Side-chain substitutions in an antibody Fv directed against a Rhodobacterales helix-turn-helix protein

The Fv covered a surface of the Rhodobacterales helix-turn-helix protein made up of the end of a helix, the loop that follows it, and parts of a nearby strand and other helices. Every structure and outcome here was predicted by computation, and no binding was measured.

Target sequence: MSDTAIPRLQFSIAEAAVALDLPQSTLESECRHGRGPTFFTVGRRKYTTVELIREWQAKKIAEAQSESAA

Starting Fv: VH: QVQLQESGPGLVKPSETLSLTCTVSGGSVSSYGWSWIRQPPGKGLEWIGYITRSRLTGYNPSLKSRVTISVDTAKNQFSLNLNSVTAADTAVYYCARERIIRLRRFHSTVIMDVWGQGTPVTVSS VL: DIVMTQSPLSLPVTPGEPASMSCRSSQSLLDGNGNSYLDWYLQKPGQSPQLLIYLASRRASGVSDRFSGSGSGTNFTLKISRVEAEDVGVYYCMQNFTPHDTFGPGTKVDIK

Structure prediction before any mutation:
């Protein structure tokens, strides 16, 4: 098999912002307000995961669909 | 029930670091987000920054290079450090609790619903 | 960089009468769900600020129903239906729509 890069499974706030195509300050503000993906601490570092991001995106999608149906 | 009390030196010399602590009682510092706000004499309120439950921080862009907010869970406190102060940093400094309010299943916002009494800080030679 | 303005900056009031003050933002505070991210605070003389209204119109816990907020987008109003002596102080609007909060300059309410 070609040596395919292992998928990134967790992200710092800066990495998550890049992956989500958001300014980092915007992502930080969304998390502050309880509207962003969940972050957790490992040592002194803070991370989110692919699964936590997907859960958050699913909530955003469901809310957008509910708003449209109204 | 949650009460907040600012503490620290009332007088700081120019170019030094201002260090303030907010002591949390009636609750855990780990349970909420926290903010710092200041008010220069005779003037309005200026937001400084926050720290979340997961310890993410965000700062006022005009202060960002000089400010650090941190939490000490062992002492049940959170703190403000402001480096390289000048006379323009003279103000009353307030700490506040950030509480998340759920609007709908997948929406929320934050409010600053509990404030400390404020601590005056003068930057003078 | 949102600029918040308030008018009037000084509002003399008579106890028992209604009072009204306004706040404007240089950009819309309205999200796609119809929420406007505008809070109102009261700072009584010698005290720290206290939250009155959030999301333009929602009263904070324990706040008298004499206070009501209205408005959307860029133009907001705080009303006091019957002014009491304890309502004296400076009223600040604040936006938290952008990544950093911004306060207005305040409206100082005093008894005539």
């Amino acid at each position: 098999m070609s040596d395919t890069a292992i998928p990134r499974l967790q992200f710092s706030i800066a990495e998550a912002a890049v992956a989500l195509d958001l300014p980092q300050s915007t992502l930080e503000s969304e998390c502050r307000h309880g509207r962003g993906p969940t972050f957790f601490t490992v040592g002194r570092r803070k991370y989110t995961t692919v699964e936590l991001i997907r859960e958050w995106q699913a909530k955003k999608i469901a809310e957008a669909q509910s708003e449209s149906a109204a | 029930q949650v009460q907040l009390q600012e503490s620290g030196p009332g007088l700081v010399k120019p170019s030094e670091t201002l260090s303030l602590t907010c002591t949390v009682s009636g609750g855990s510092v780990s349970s909420y987000g926290w903010s710092w706000i200041r008010q220069p004499p005779g003037k309005g309120l200026e937001w400084i920054g926050y720290i979340t439950r997961s310890r993410l921080t965000g700062y006022n862009p005009s202060l960002k290079s000089r400010v650090t907010i941190s939490v000490d869970t062992a002492k049940n406190q959170f703190s403000l450090n402001l480096n390289s102060v000048t006379a323009a940093d003279t103000a009353v400094y307030y700490c506040a609790r950030e509480r998340i309010i759920r609007l709908r299943r997948f929406h929320s916002t934050v409010i600053m619903d509990v404030w400390g009494q404020g601590t005056p800080v003068t930057v003078s030679s | 960089d949102i600029v918040m303005t308030q008018s009037p900056l000084s509002l003399p009031v008579t106890p028992g009468e209604p009072a009204s003050m306004s706040c404007r933002s240089s950009q819309s505070l309205l999200d796609g769900n119809g929420n406007s991210y505008l809070d109102w605070y009261l700072q009584k003389p010698g005290q720290s600020p206290q939250l009155l209204i959030y999301l333009a119109s929602r009263r904070a816990s324990g706040v008298s129903d004499r206070f009501s907020g209205s408005g959307s987008g860029t133009n907001f109003t705080l009303k006091i239906s019957r002014v009491e002596a304890e309502d004296v102080g400076v009223y600040y609007c604040m936006q938290n729509f952008t990544p950093h909060d911004t306060f207005g300059p305040g409206t100082k309410v005093d008894i005539k």

Numbering is sequential along each chain. Binder residues are marked VH or VL, and unmarked residues belong to the target. Each candidate was made from, and compared with, the best design so far, termed the parent.

(1) The first candidate had glutamate in place of VH Leu56, a CDR-H2 residue that lay against target Ile13, Cys31, Phe39 and Lys46. If this substitution was made, the prediction was for far worse binding, and it was not kept. No reliable placement on the target emerged. A carboxylate probably suited this largely nonpolar patch poorly, despite the nearby lysine.

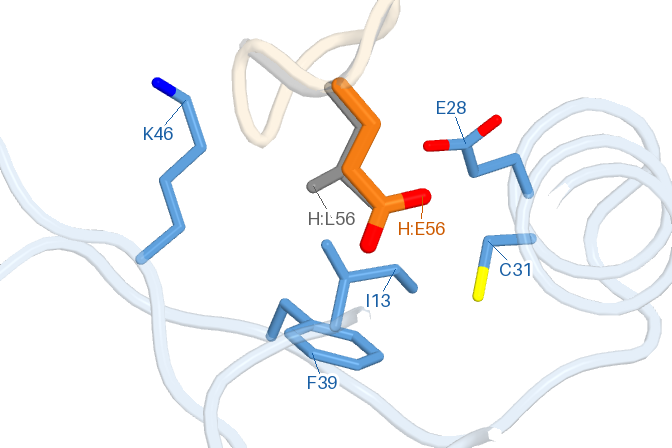
Glutamate (orange) in place of VH Leu56 (gray), overlaid on the parent's pose, with target Ile13, Glu28, Cys31, Phe39 and Lys46 in blue. Each close-up shows one of several predicted models, with close polar atoms joined by dashes; a bond that most other predictions lack is treated as absent in the text.

(2) Valine was put in place of VH Phe106, which rested on Glu63 from CDR-H3. With valine, the model suggested, the Fv might well bind much as before, and the parent stood. The smaller side chain met Lys59 as well as Glu63, so an aromatic ring seemed dispensable here.

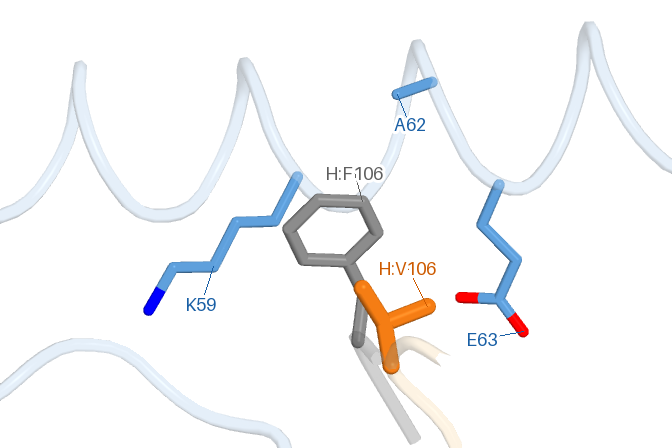
Valine in place of VH Phe106, with target Lys59, Ala62 and Glu63.

(3) Lysine was tried in place of VL Asn33, a CDR-L1 residue that only grazed Glu67. The lysine variant was predicted to be a stronger binder and became the parent. It lay against Glu63 and Glu67 and formed salt bridges with them. Its length and positive charge evidently complemented this acidic helix face.

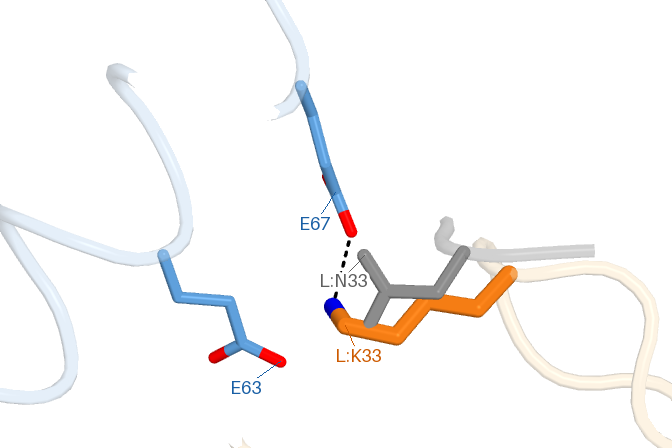
Lysine in place of VL Asn33, with target Glu63 and Glu67.

(4) Histidine was introduced in place of VH Ser108 in CDR-H3. The serine hydrogen-bonded to the backbone of His33 and Gly34, while its own backbone bonded to Arg35. In silico, the substitution lowered affinity sharply, and it was discarded. The complex could not be modelled with confidence. An imidazole ring was probably too bulky where a small hydroxyl had fitted against the target's main chain.

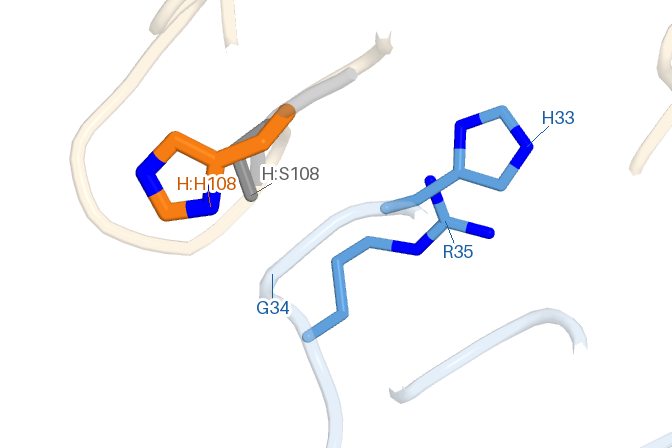
Histidine in place of VH Ser108, with target His33, Gly34 and Arg35.

(5) The next candidate carried glutamine in place of VL Tyr37, which made slight contact with Arg35 from CDR-L1. After this change, the Fv was expected to hold the target more loosely, so tyrosine stayed. Glutamine only brushed His33 and Arg35, while VH Thr109 and VH Val110 lost hydrogen bonds to His33 and VL Asn96 stopped packing against it. The ring may have supported the loops around that histidine.

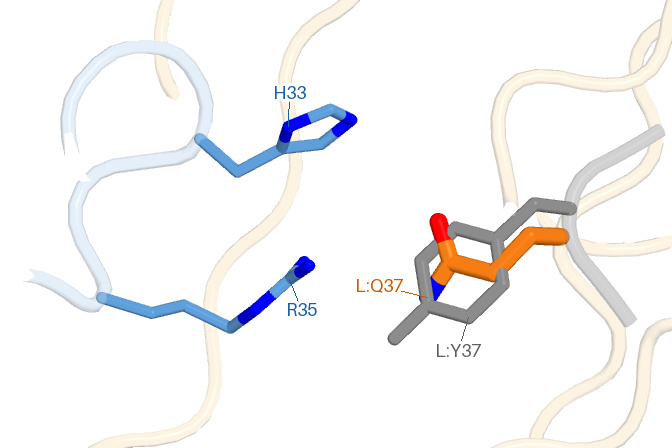
Glutamine in place of VL Tyr37, with target His33 and Arg35.

(6) Phenylalanine was put in place of VH Arg102, a CDR-H3 residue hydrogen-bonded to the backbone of Gly34. The substitution counted as a loss for predicted binding and was dropped. Phenylalanine, which has no side-chain donor, scarcely reached Gly34. New packing of VH Ile100 against that glycine apparently did not replace the bond.

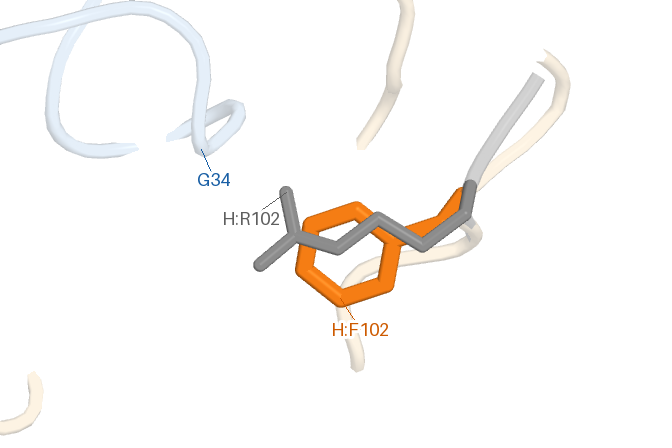
Phenylalanine in place of VH Arg102, with target Gly34.

(7) Aspartate in place of VH Glu98 was combined with valine in place of VH Thr109, both in CDR-H3. The glutamate packed against Arg32 and formed a salt bridge with it, and the threonine hydrogen-bonded to His33. If both changes were made, binding was predicted to improve, and both were carried forward. Aspartate kept the bridge, whereas valine only skimmed His33 and Arg35. VL Tyr37 now packed against His33 and hydrogen-bonded to Arg35, and the VL Phe97 backbone bonded to Ser29. Packing was lost between VH Thr52 and Arg32, VL Lys33 and Glu63, and VL Pro99 and Ser29. The interface may have settled more favorably overall, but neither substitution could be credited alone.

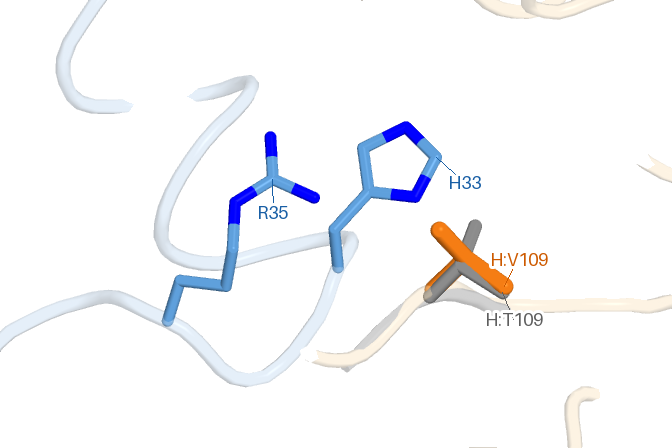
Valine in place of VH Thr109, with target His33 and Arg35.

(8) Glycine in place of VH Arg55 in CDR-H2 was paired with glutamate in place of VH Asp98. The arginine's backbone hydrogen-bonded to Lys46, and the aspartate formed a salt bridge with Arg32. With this pair, the modelled Fv appeared to bind less avidly, and neither change was kept. Both interactions persisted, so the contacts did not explain the decline.

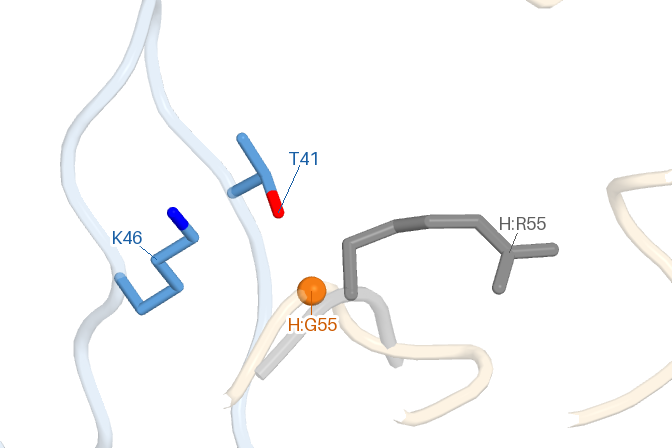
Glycine in place of VH Arg55, with target Thr41 and Lys46.

(9) Aspartate was tried in place of VH Ser54, which lay against Phe39 from CDR-H2. This variant was computed to be a stronger binder and replaced the parent. Aspartate kept the packing and added a hydrogen bond to the Phe39 backbone, although VH Arg55 lost its backbone bond to Lys46. A carboxylate is a good acceptor for an exposed main-chain amide, which plausibly accounted for the gain.

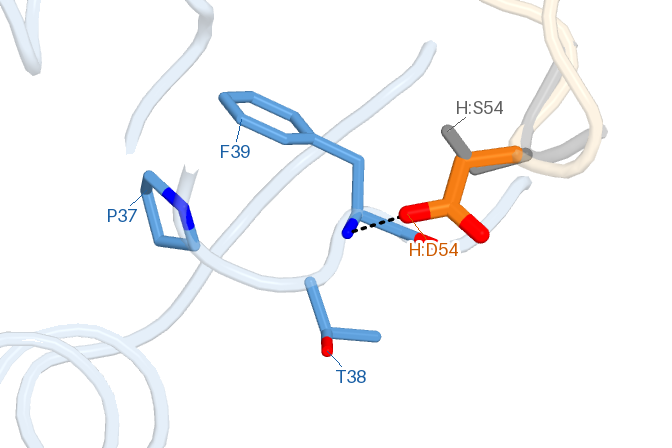
Aspartate in place of VH Ser54, with target Pro37, Thr38 and Phe39.

(10) Asparagine was introduced in place of VH His107, a CDR-H3 residue that in this parent rested on Arg35. In silico, affinity was essentially unaltered, and histidine was retained. Asparagine made only marginal contact with Arg35, suggesting that the ring's packing contributed little.

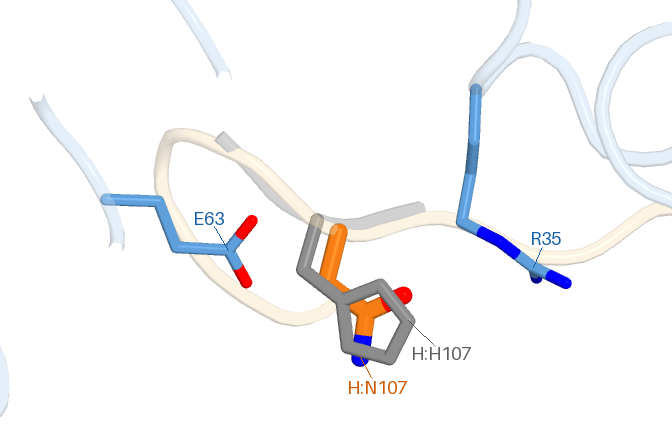
Asparagine in place of VH His107, with target Arg35 and Glu63.

(11) Asparagine in place of VL Lys33 came together with tryptophan in place of VL Pro99 in CDR-L3. The lysine formed salt bridges with Glu63 and Glu67, and the proline lay against Ser25 and Glu28. After these changes, the predicted hold on the target was looser, and the parent stood. Asparagine hardly reached the glutamates, and tryptophan packed only against Ser25. Given candidate 3, the lost charge pairing probably contributed, while the effect of tryptophan remained unresolved.

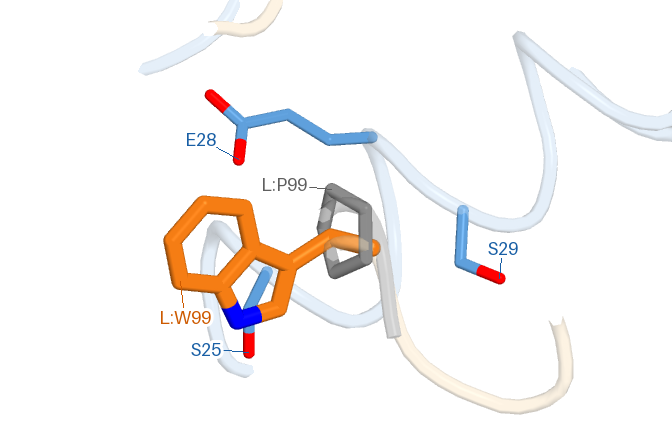
Tryptophan in place of VL Pro99, with target Ser25, Glu28 and Ser29.

(12) Glycine in place of VH Arg55 was combined with asparagine in place of VH His107. The arginine by now only grazed Thr41 and Lys46, and the histidine rested on Arg35. The pair rated as neutral for predicted binding and was not adopted. Glycine brushed Lys46, and asparagine brushed Arg35 and Glu63. Neither original side chain appeared to bear much of the interface.

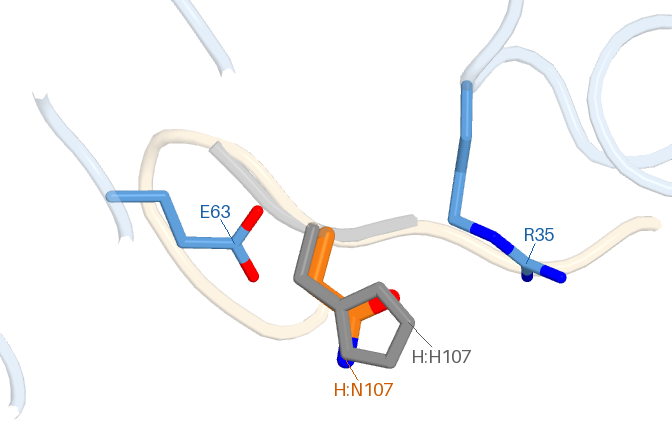
Asparagine in place of VH His107, with target Arg35 and Glu63.

(13) Asparagine in place of VH Thr52 accompanied glycine in place of VH Arg55, both in CDR-H2. The threonine lightly touched Cys31 and Arg32, as the arginine did Thr41 and Lys46. If both were replaced, the Fv was expected to bind about equally well, and the parent was unchanged. Faint contacts remained, asparagine with Cys31 and glycine with Lys46, so there had probably been little to lose.

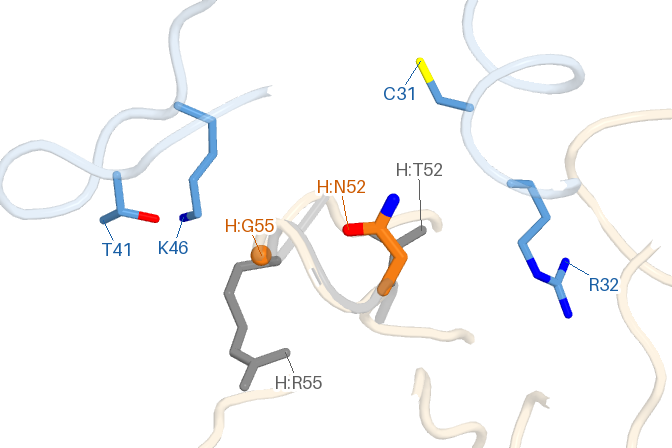
Asparagine in place of VH Thr52 and glycine in place of VH Arg55, with target Cys31, Arg32, Thr41 and Lys46.

(14) Glycine in place of VH Asp54 was paired with threonine in place of VH Leu56. The aspartate packed against Phe39 and bonded to its backbone, and the leucine covered Ile13, Cys31, Phe39 and Lys46. With these substitutions, the model indicated far less avid binding, and they were rejected. Glycine lost the bond and scarcely met Phe39, while threonine packed only against Ile13 and Phe39. Weakening adjacent anchors probably loosened CDR-H2, though their shares could not be separated.

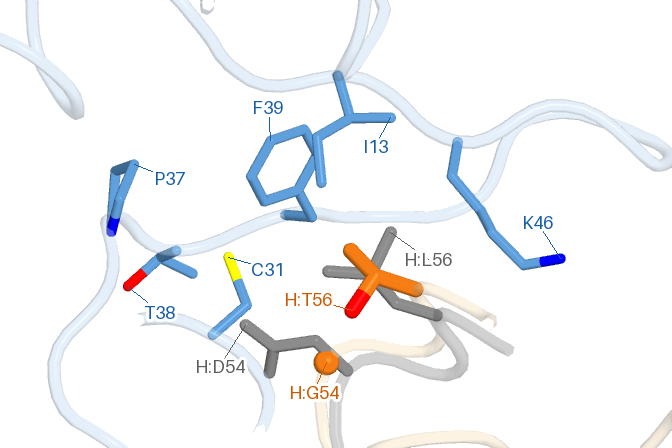
Glycine in place of VH Asp54 and threonine in place of VH Leu56, with target Ile13, Cys31, Phe39 and Lys46.

(15) Glycine was tested alone in place of VH Arg55, which skimmed Thr41 and Lys46. The variant was about level with the parent in predicted binding and was not taken forward. Glycine still grazed Lys46. This tolerance hinted that glutamate at VH 98 had caused the decline in candidate 8, although that candidate had a different parent.

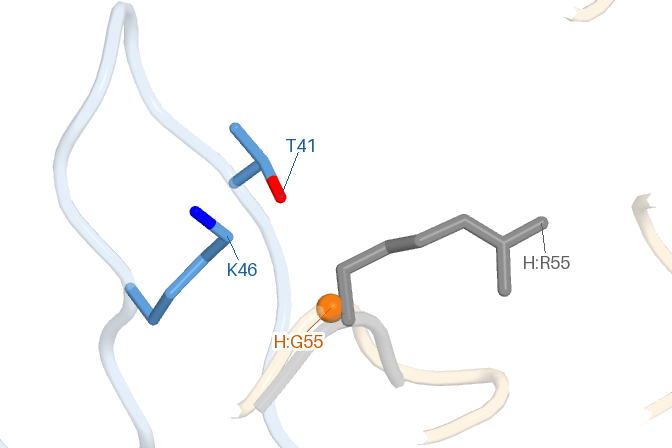
Glycine in place of VH Arg55, with target Thr41 and Lys46.

(16) Tyrosine was put in place of VL Asn35, a CDR-L1 residue with no consistent target contact. In silico, affinity stayed about the same, and asparagine remained. Tyrosine likewise found no lasting partner, presumably because the position lay outside the interface.

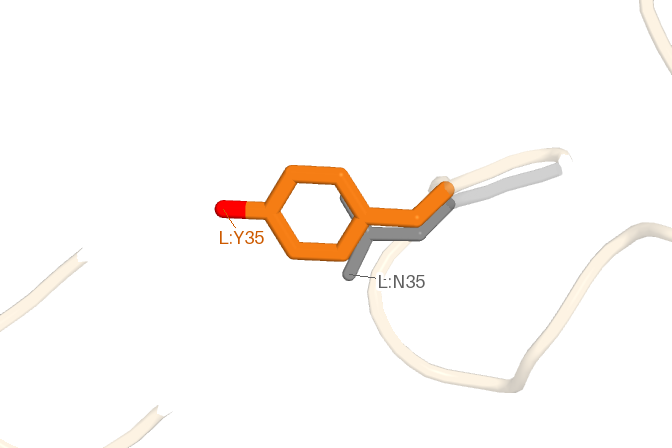
Tyrosine in place of VL Asn35, with no target residue near enough to be drawn.

(17) Valine was introduced in place of VH Leu56, which packed against Ile13, Cys31, Phe39 and Lys46. After the substitution, the Fv was predicted to hold on more loosely, and leucine was kept. Valine retained Ile13, Cys31 and Phe39 but exchanged Lys46 for Glu28. Hydrogen bonds appeared between VH Ser35 and Arg32, VH Tyr50 and the Glu28 backbone, and the VH Arg55 backbone and Lys46. However, the VL Phe97 backbone lost its bond to Ser29, and VL Pro99 left Glu28. The shorter, β-branched side chain may have fitted the patch less well and shifted the Fv.

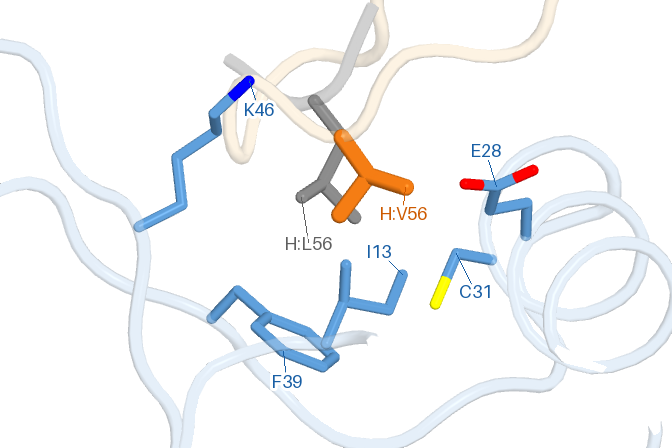
Valine in place of VH Leu56, with target Ile13, Glu28, Cys31, Phe39 and Lys46.

The best design overall was candidate 9, which carried VH Asp54, VH Asp98, VH Val109 and VL Lys33. Its predicted binding was far better than that of the starting Fv, and its interface was modelled with confidence.

Final Fv: VH: QVQLQESGPGLVKPSETLSLTCTVSGGSVSSYGWSWIRQPPGKGLEWIGYITRDRLTGYNPSLKSRVTISVDTAKNQFSLNLNSVTAADTAVYYCARDRIIRLRRFHSVVIMDVWGQGTPVTVSS VL: DIVMTQSPLSLPVTPGEPASMSCRSSQSLLDGKGNSYLDWYLQKPGQSPQLLIYLASRRASGVSDRFSGSGSGTNFTLKISRVEAEDVGVYYCMQNFTPHDTFGPGTKVDIK

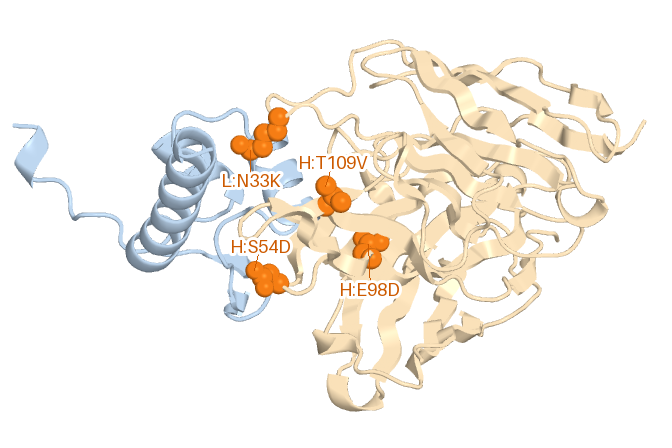
The final complex, with the target in pale blue, the binder in pale orange and side chains that differ from the start as orange spheres.

The predictions favored leucine at VH 56 for the nonpolar patch of Ile13, Cys31 and Phe39, with aspartate at VH 54 bonding to the Phe39 backbone. Around His33, Gly34 and Arg35, they favored a small serine at VH 108, a hydrogen-bond donor such as arginine at VH 102, and tyrosine at VL 37. The charged sites were matched by lysine at VL 33 for Glu63 and Glu67, and by aspartates at VH 98 and VL 101 for Arg32. The VH aspartate gained only in company with VH Val109, and VL 101 was never varied. VH 52, 55, 106 and 107 and VL 35 tolerated the replacements tried in at least one setting. In the models, the changes to avoid were a charged or shorter side chain at VH 56, bulk at VH 108, and removal of the VH 102 donor, the VL 37 ring or the VL 33 charge.